# Greasy groove, charged rim: building an antibody interface on RelE

How do you bind a surface that is oily in the middle and charged at the edges? That is the problem posed by this site on RelE, the toxin of a bacterial toxin-antitoxin pair, here from Candidatus Woykebacteria. The binder is an antibody Fv, with residues numbered sequentially along each chain.

Target, RelE: MKIFVDSRIESFLDKLTSVEKARLRRYRKLLEEYGLFLPEPYLKKLGKDLWELRPGNVRILFTGKKDKIIFAHAFY

Starting Fv, the first running best: VH: EVQLVESGGGLVQPGGSLRLSCAASGYDIRDYSQHWVRQAPGKGLEWIGGIIAVIGSVIFSPKFKGRFTISADTSKNTAYLQMNSLRAEDTAVYYCARLISNGNLLYWGQGTLVTVSS VL: DIQMTQSPSSLSASVGDRVTITCRASSSDSLYSLHWYQQKPGKAPKLLIYSDDDLASGVPSRFSGSRSGTDFTLTISSLQPEDFATYYCQQFSLSKRLLTFGQGTKVEIK

Co-folded model of the target and the binder:
Amino acid sequence: MKIFVDSRIESFLDKLTSVEKARLRRYRKLLEEYGLFLPEPYLKKLGKDLWELRPGNVRILFTGKKDKIIFAHAFY
Amino acid sequence: EVQLVESGGGLVQPGGSLRLSCAASGYDIRDYSQHWVRQAPGKGLEWIGGIIAVIGSVIFSPKFKGRFTISADTSKNTAYLQMNSLRAEDTAVYYCARLISNGNLLYWGQGTLVTVSS
Amino acid sequence: DIQMTQSPSSLSASVGDRVTITCRASSSDSLYSLHWYQQKPGKAPKLLIYSDDDLASGVPSRFSGSRSGTDFTLTISSLQPEDFATYYCQQFSLSKRLLTFGQGTKVEIK
């Protein structure tokens, strides 16, 4: 899986603590390697073509097509 | 070169147990999920379940939940399928395979035959 | 619940024929795709087509895949002697994390 980040959430991601950034990097690597076989609590399907990656208290909504994932929203 | 080698198949009586091994080489099983697929003689492919060794997560097909367990030993780069309370319908070739992140099984072993017969 | 219907279950064809095999899924998300495998007797399955329509490495261009909604098709444009085998579709359910194979299609010499 190849992950792309929507530019609208980059400032949120840049402001994460170093601990939060490290956990996000670990979860992103797991998502790249395992795709959607990765279970809860790491990710959750929210609806058609909509998932949530759950690194600690950070939430990242993602979608995609084929082998491409787009991180579209981020929040606590 | 990625290789998967199954072992531990053989003849076993109904009600018996057997542990299959899947030795991986050319990659670290901490980086990809390991899966078990079986095929009864003259029948189709049947997914049993898979393991994500780095997080200790196992997922089973609902059909196989209860009698079978999946484990891994990362120090030996090996996944295992423990089969208990074997029945005649468990007679099959058992494959291990590596799932690619887009959901396909690109790498397969050559299989090991399990025969459950009195 | 994920249900794969693969058809036909067998067919007879001659060398040079165009062969079409179908799988129908009950639902499919855009990120989750369908894959095709070839299996010859006594051998492990071999990936042919991944992600609906992408050829696996070393697979001849006579093989192609397509998708229309929940209908998925494997086509062999001109059947060769080495193509007599059983073909399987496979999908991964995103909601259940289940890996499911179609029932298989045996392609035999006419």

On the target, Leu36, Phe37, Pro39 and Trp51 offer hydrophobic surface, Lys45, Lys65 and Lys66 bring positive charge, and Glu32 and Glu33 bring negative charge. VH mostly covers Tyr34, Phe37 and Pro39, while VL covers Leu36, Trp51 and the lysines. Structures and rankings here are all computed; nobody has measured binding.

## 1. VL S51F

The edit swaps a small polar CDR-L2 side chain for a large aromatic one. This mutant ranks about the same, so the running best stays. Ser51 only grazes the target's Lys66 and Asp67, whereas Phe51 lies against both. The added contact probably earns little because these neighbors are charged and offer an aromatic ring little oily surface.

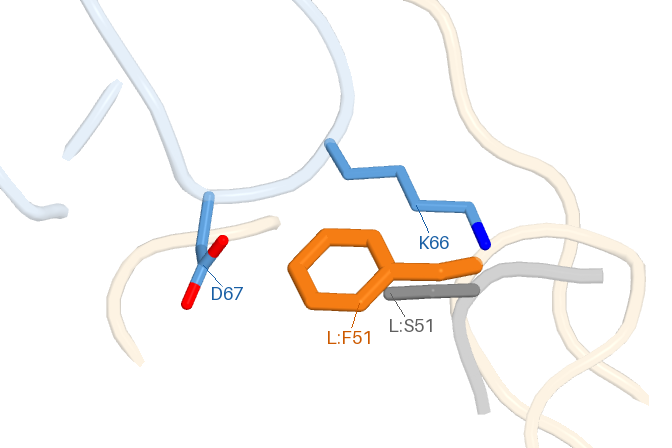
VL S51F beside the target's Lys66 and Asp67 (blue), with the old side chain in gray and the new one in orange. Here and below, any dashes link polar atoms that lie close in one sampled model; some don't hold up in repeat predictions, and the text doesn't count them.

## 2. VL D53W

Also in CDR-L2, this edit replaces an acid with a bulky aromatic. The mutant ranks worse and is dropped. Asp53 forms a salt bridge with the target's Lys66; for Trp53 the model finds no dependable placement. Tryptophan carries no charge to pair with the lysine, which likely explains the loss.

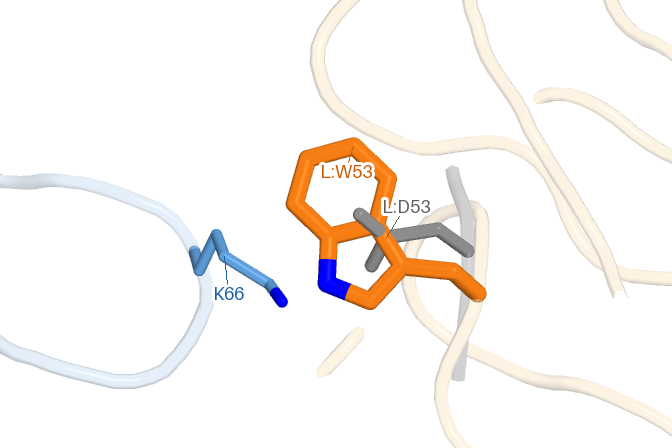
VL D53W near the target's Lys66.

## 3. VL L31R

Here a hydrophobic CDR-L1 residue becomes a long, positively charged one. It ranks worse, and the running best is unchanged. Leu31 sits against the target's Leu36, Trp51, Gly64, Lys65 and Ile69. The arginine's pose can't be trusted, but a positive charge placed among oily residues and a lysine is a plausible cause.

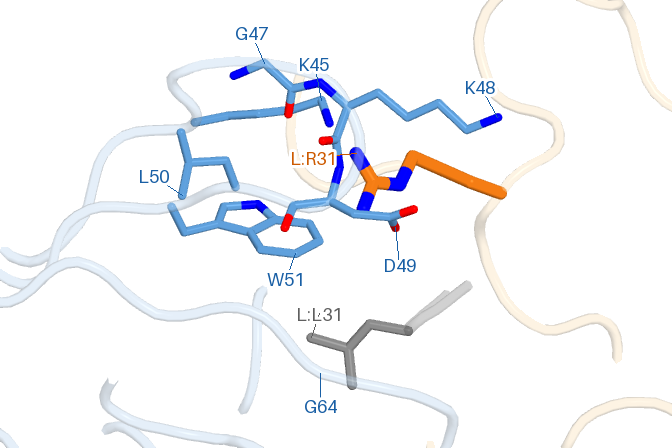
VL L31R laid onto the earlier design's pose, with the target's Lys45, Gly47, Lys48, Asp49, Leu50, Trp51 and Gly64.

## 4. VH I55T + VL F92H

Two edits arrive together, one in CDR-H2 and one in CDR-L3, both making a hydrophobic residue more polar. The mutant ranks far worse and is set aside. Ile55 covers the target's Pro39 and Tyr42, and Phe92 covers Leu36 and Phe37. Neither replacement is placed reliably. Lost hydrophobic cover is the likely theme, but the pair can't say which edit costs more.

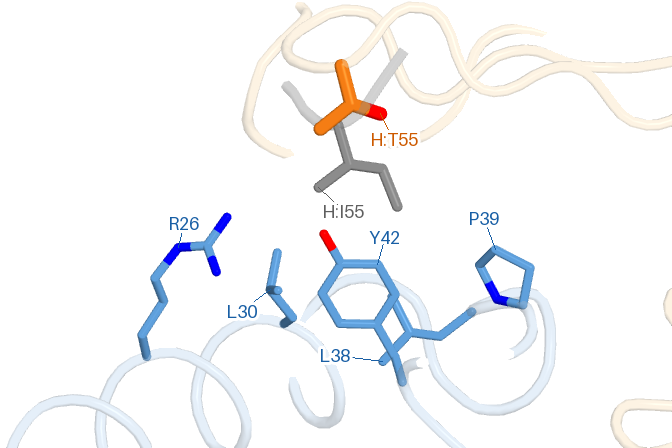
VH I55T laid onto the earlier design's pose, with the target's Arg26, Leu30, Leu38, Pro39 and Tyr42.

## 5. VH I55V + VL F92D

The same two positions change again, this time to a slightly smaller hydrophobic residue in VH and an acid in VL. Again the ranking is far worse, and the running best holds. The same contacts to Pro39, Tyr42, Leu36 and Phe37 are at stake, and the new side chains have no trustworthy pose. A charge facing Leu36 and Phe37 looks unfavorable, though this mutant alone can't separate it from the valine.

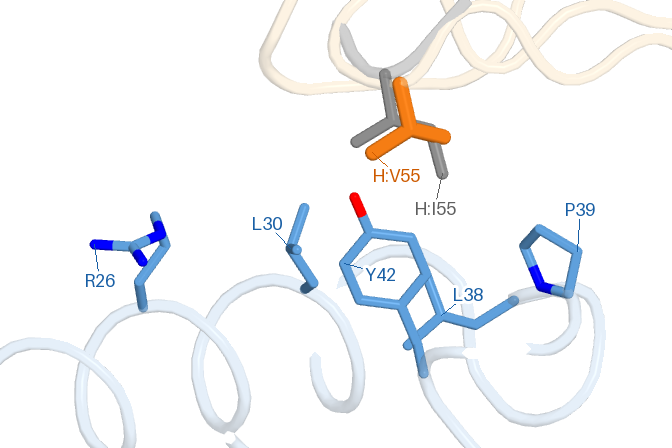
VH I55V near the target's Arg26, Leu30, Leu38, Pro39 and Tyr42.

## 6. VH I52L

This CDR-H2 edit keeps the size and oiliness and changes only where the side chain branches. Even so, the mutant ranks far worse and isn't kept. Ile52 nestles against the target's Tyr34 and Phe37, and the model can't settle on a position for Leu52. Shape may matter here, since polarity hardly changes.

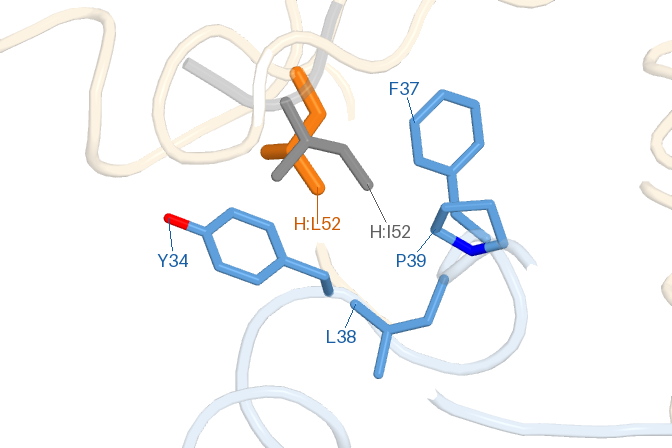
VH I52L near the target's Tyr34, Phe37, Leu38 and Pro39.

## 7. VH I59W

Another CDR-H2 isoleucine, this one resting on the target's Phe37, becomes the largest natural side chain. The result ranks far worse, leaving the running best in place. No reliable pose emerges for Trp59. Its bulk may simply exceed the space available beside Phe37.

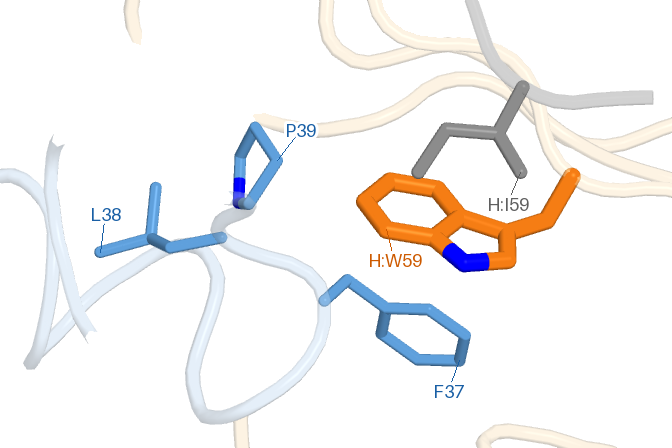
VH I59W near the target's Phe37, Leu38 and Pro39.

## 8. VH I55V

Now the valine edit is tried without any VL change. By itself it ranks far worse, and it is not carried forward. Ile55 touches the target's Pro39 and Tyr42, while Val55 has no dependable placement. Valine is one carbon shorter, so reduced reach is a reasonable guess. The result also shows that valine is enough to sink the earlier I55V + F92D pair, leaving the share of F92D unknown.

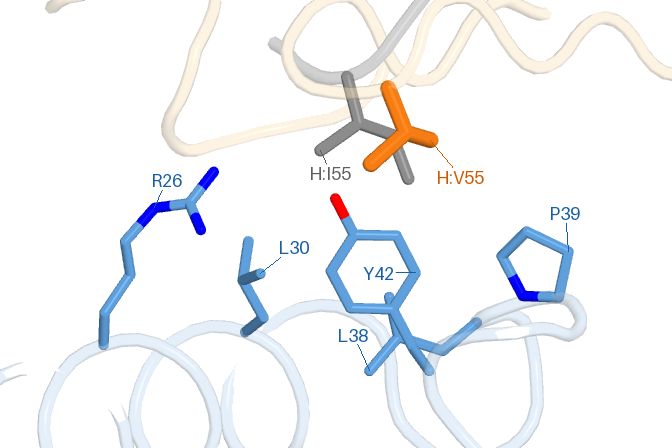
VH I55V on its own, with the target's Arg26, Leu30, Leu38, Pro39 and Tyr42.

## 9. VL L94D

A hydrophobic CDR-L3 residue gives way to an acid. This mutant ranks far better and becomes the running best. Leu94 rests on the target's Leu36 and Trp51. Asp94 still touches both, and adds a salt bridge with Lys45 and a hydrogen bond to Trp51. VL Tyr32 also gains contact with Lys65. Opposite charge meeting Lys45 is the likeliest reason for the predicted gain.

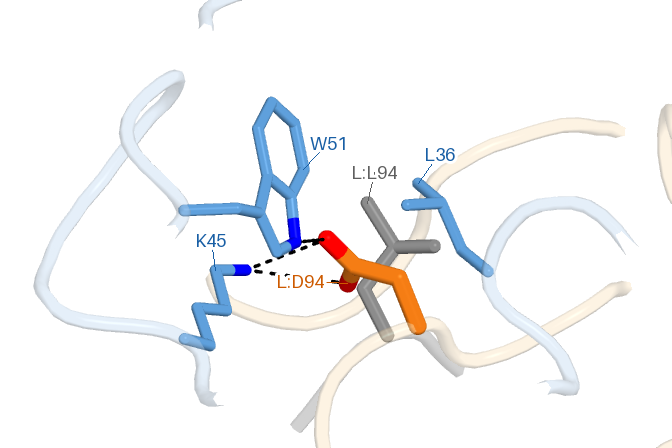
VL L94D near the target's Leu36, Lys45 and Trp51.

## 10. VH Y32H + VL Y32S

Two tyrosines share a number but sit on different chains, in CDR-H1 and CDR-L1. With both replaced, the ranking is about the same, and the running best remains. VH residue 32 bonds to the target's Tyr34 through its own backbone, and His32 keeps that bond. VL Tyr32 touches Met1, Leu36, Trp51, Lys65 and Lys66; Ser32 holds none of these steadily. VL Asp29 now forms a salt bridge with Lys45, which may offset part of the loss.

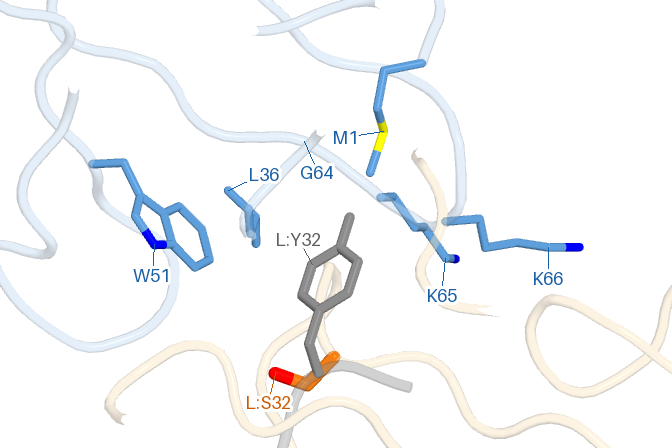
VL Y32S near the target's Met1, Leu36, Trp51, Gly64, Lys65 and Lys66.

## 11. VH G103H

Glycine, with no side chain to offer, becomes histidine in CDR-H3. The mutant ranks better and is the new running best. Gly103 has no steady target contact, whereas His103 lies against the target's Leu36 and its side chain hydrogen-bonds to that residue's backbone. VH Ser101 also picks up contact with Glu33. Filling an unused position with a side chain that can both pack and hydrogen-bond probably helps.

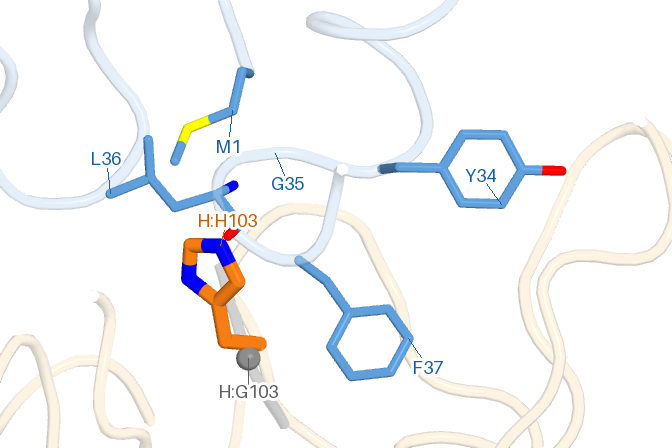
VH G103H near the target's Met1, Tyr34, Gly35, Leu36 and Phe37.

## 12. VH S101D

Still in CDR-H3, a small polar residue turns acidic. There is no real change in ranking, so the edit is not kept. Both Ser101 and Asp101 hydrogen-bond through the side chain to the backbone of the target's Met1. Ser101 touches Glu33, whereas Asp101 leans on Met1, and VL Tyr32 loses its own Met1 contact. One contact seems to be traded for another, with no new salt bridge to reward the charge.

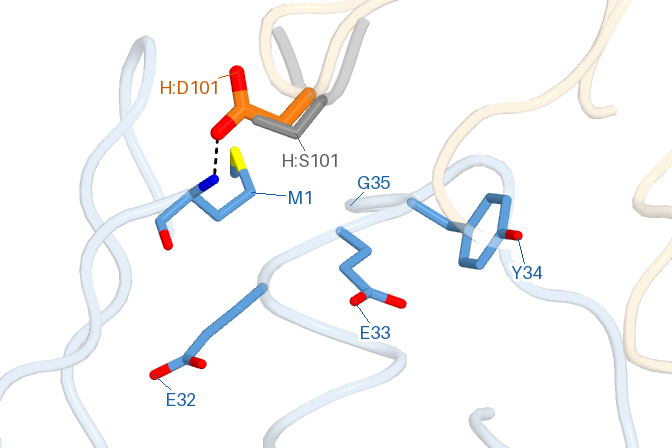
VH S101D near the target's Met1, Glu32, Glu33, Tyr34 and Gly35.

## 13. VH S57W + VL K96T

A CDR-H2 serine becomes tryptophan while a CDR-L3 lysine becomes threonine. Together they rank better, and both are carried forward. Ser57 only brushes the target's Pro39; Trp57 covers Phe37 and Pro39. Residue 96 has no steady target contact before or after. VH Ser101 also gains a side-chain hydrogen bond to the backbone of Glu32. The new aromatic cover is the visible candidate for the gain, but the edits were never separated.

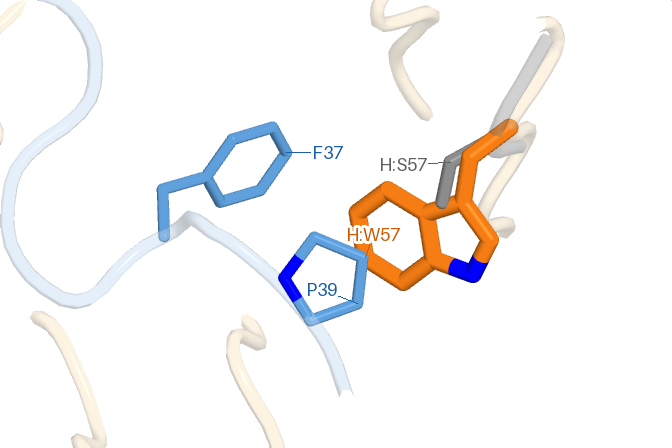
VH S57W near the target's Phe37 and Pro39.

## 14. VL S95G

This CDR-L3 edit removes a small side chain. The mutant ranks about the same, and the running best stands. Both Ser95 and Gly95 make only marginal contact with the target's Lys45, so little was there to lose. VH Ser101 does lose its hydrogen bond to Glu32, without a noticeable effect on the ranking.

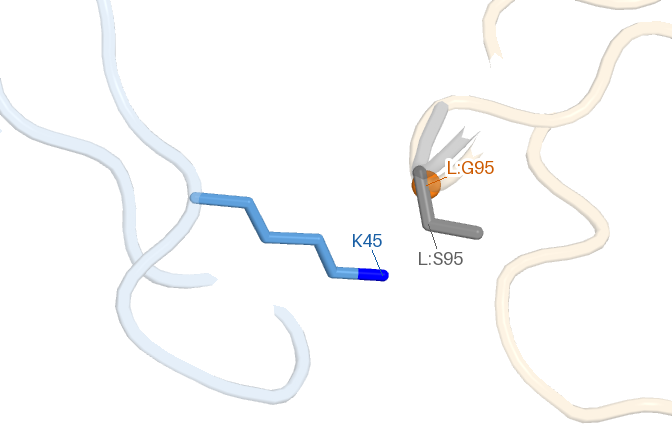
VL S95G near the target's Lys45.

## 15. VH S33Y

In CDR-H1, a small serine becomes a large tyrosine. It ranks far worse and is rejected. Tyr33 touches the same target residues as Ser33, Tyr34 and Phe37. Around it, however, VH Ile52, Trp57 and Ile59 all lose contact with Phe37, while new contacts from VH His103 to Met1 and VL Leu99 to Phe37 evidently don't compensate. The larger ring probably crowds its neighbors off Phe37.

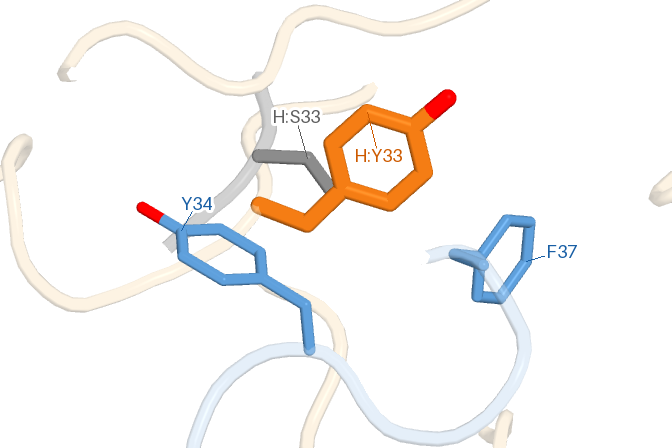
VH S33Y near the target's Tyr34 and Phe37.

## 16. VH V54I

The edit adds one carbon to a CDR-H2 hydrophobic. It ranks about the same, so valine stays. Val54 sits against the target's Tyr34, while Ile54 makes only light contact with Leu30 and Tyr34. VL Arg97 also loses its hydrogen bond to the backbone of Phe37. The contacts alone would suggest a small loss, and they don't explain why the ranking holds steady.

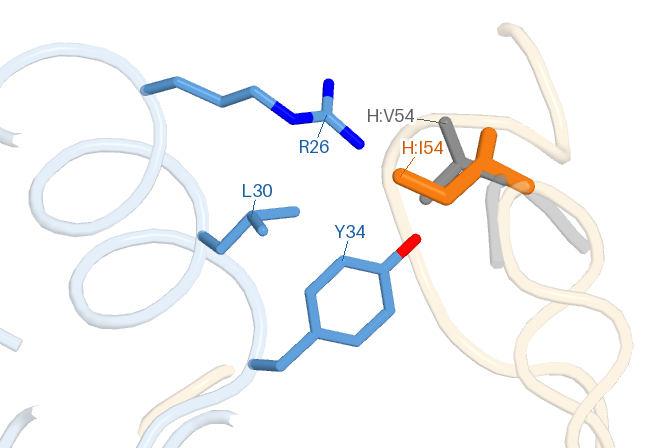
VH V54I near the target's Arg26, Leu30 and Tyr34.

## What this target wants from a binder

The overall best is the mutant from trial 13, carrying VL L94D, VH G103H, VH S57W and VL K96T. It ranks far better than the start.

Final Fv: VH: EVQLVESGGGLVQPGGSLRLSCAASGYDIRDYSQHWVRQAPGKGLEWIGGIIAVIGWVIFSPKFKGRFTISADTSKNTAYLQMNSLRAEDTAVYYCARLISNHNLLYWGQGTLVTVSS VL: DIQMTQSPSSLSASVGDRVTITCRASSSDSLYSLHWYQQKPGKAPKLLIYSDDDLASGVPSRFSGSRSGTDFTLTISSLQPEDFATYYCQQFSDSTRLLTFGQGTKVEIK

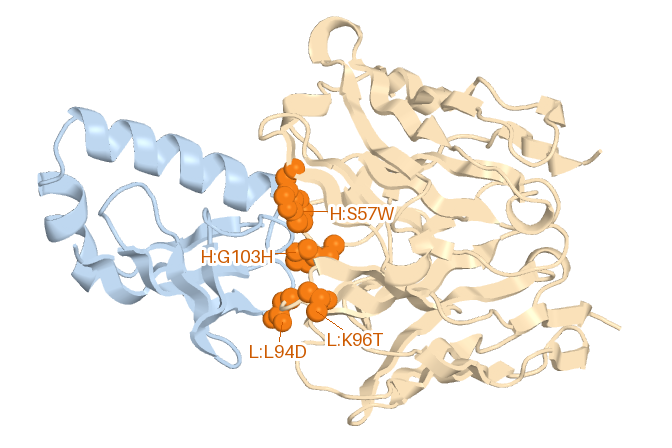
The whole final complex, with the target in pale blue, the binder in pale orange and the side chains that differ from the start as orange spheres.

The predictions favor a tightly fitted hydrophobic cover over the target's Tyr34, Phe37, Pro39 and Tyr42. In VH, keep isoleucine at 52, 55 and 59: leucine at 52, valine at 55 and tryptophan at 59 all rank far worse. Keep serine at 33, where tyrosine disturbs its neighbors. Tryptophan at 57 looks useful over Phe37 and Pro39, though it was only tested alongside VL K96T. Histidine at 103 suits Leu36.

In VL, acids suit the lysines: Asp94 for Lys45, and Asp53 for Lys66, where tryptophan ranks worse. Phe92 is best left over Leu36 and Phe37, although its replacements were only tried together with changes at VH Ile55. Avoid arginine at 31, a result seen only in the starting design.

Some positions appear tolerant: VL 51 and 95, and VH 54 and 101, accept the single edits tried without a clear change in predicted ranking. The general lesson is to match charge at the lysine rim, and to treat the hydrophobic center as a question of fit, where more bulk helps only if there is room for it.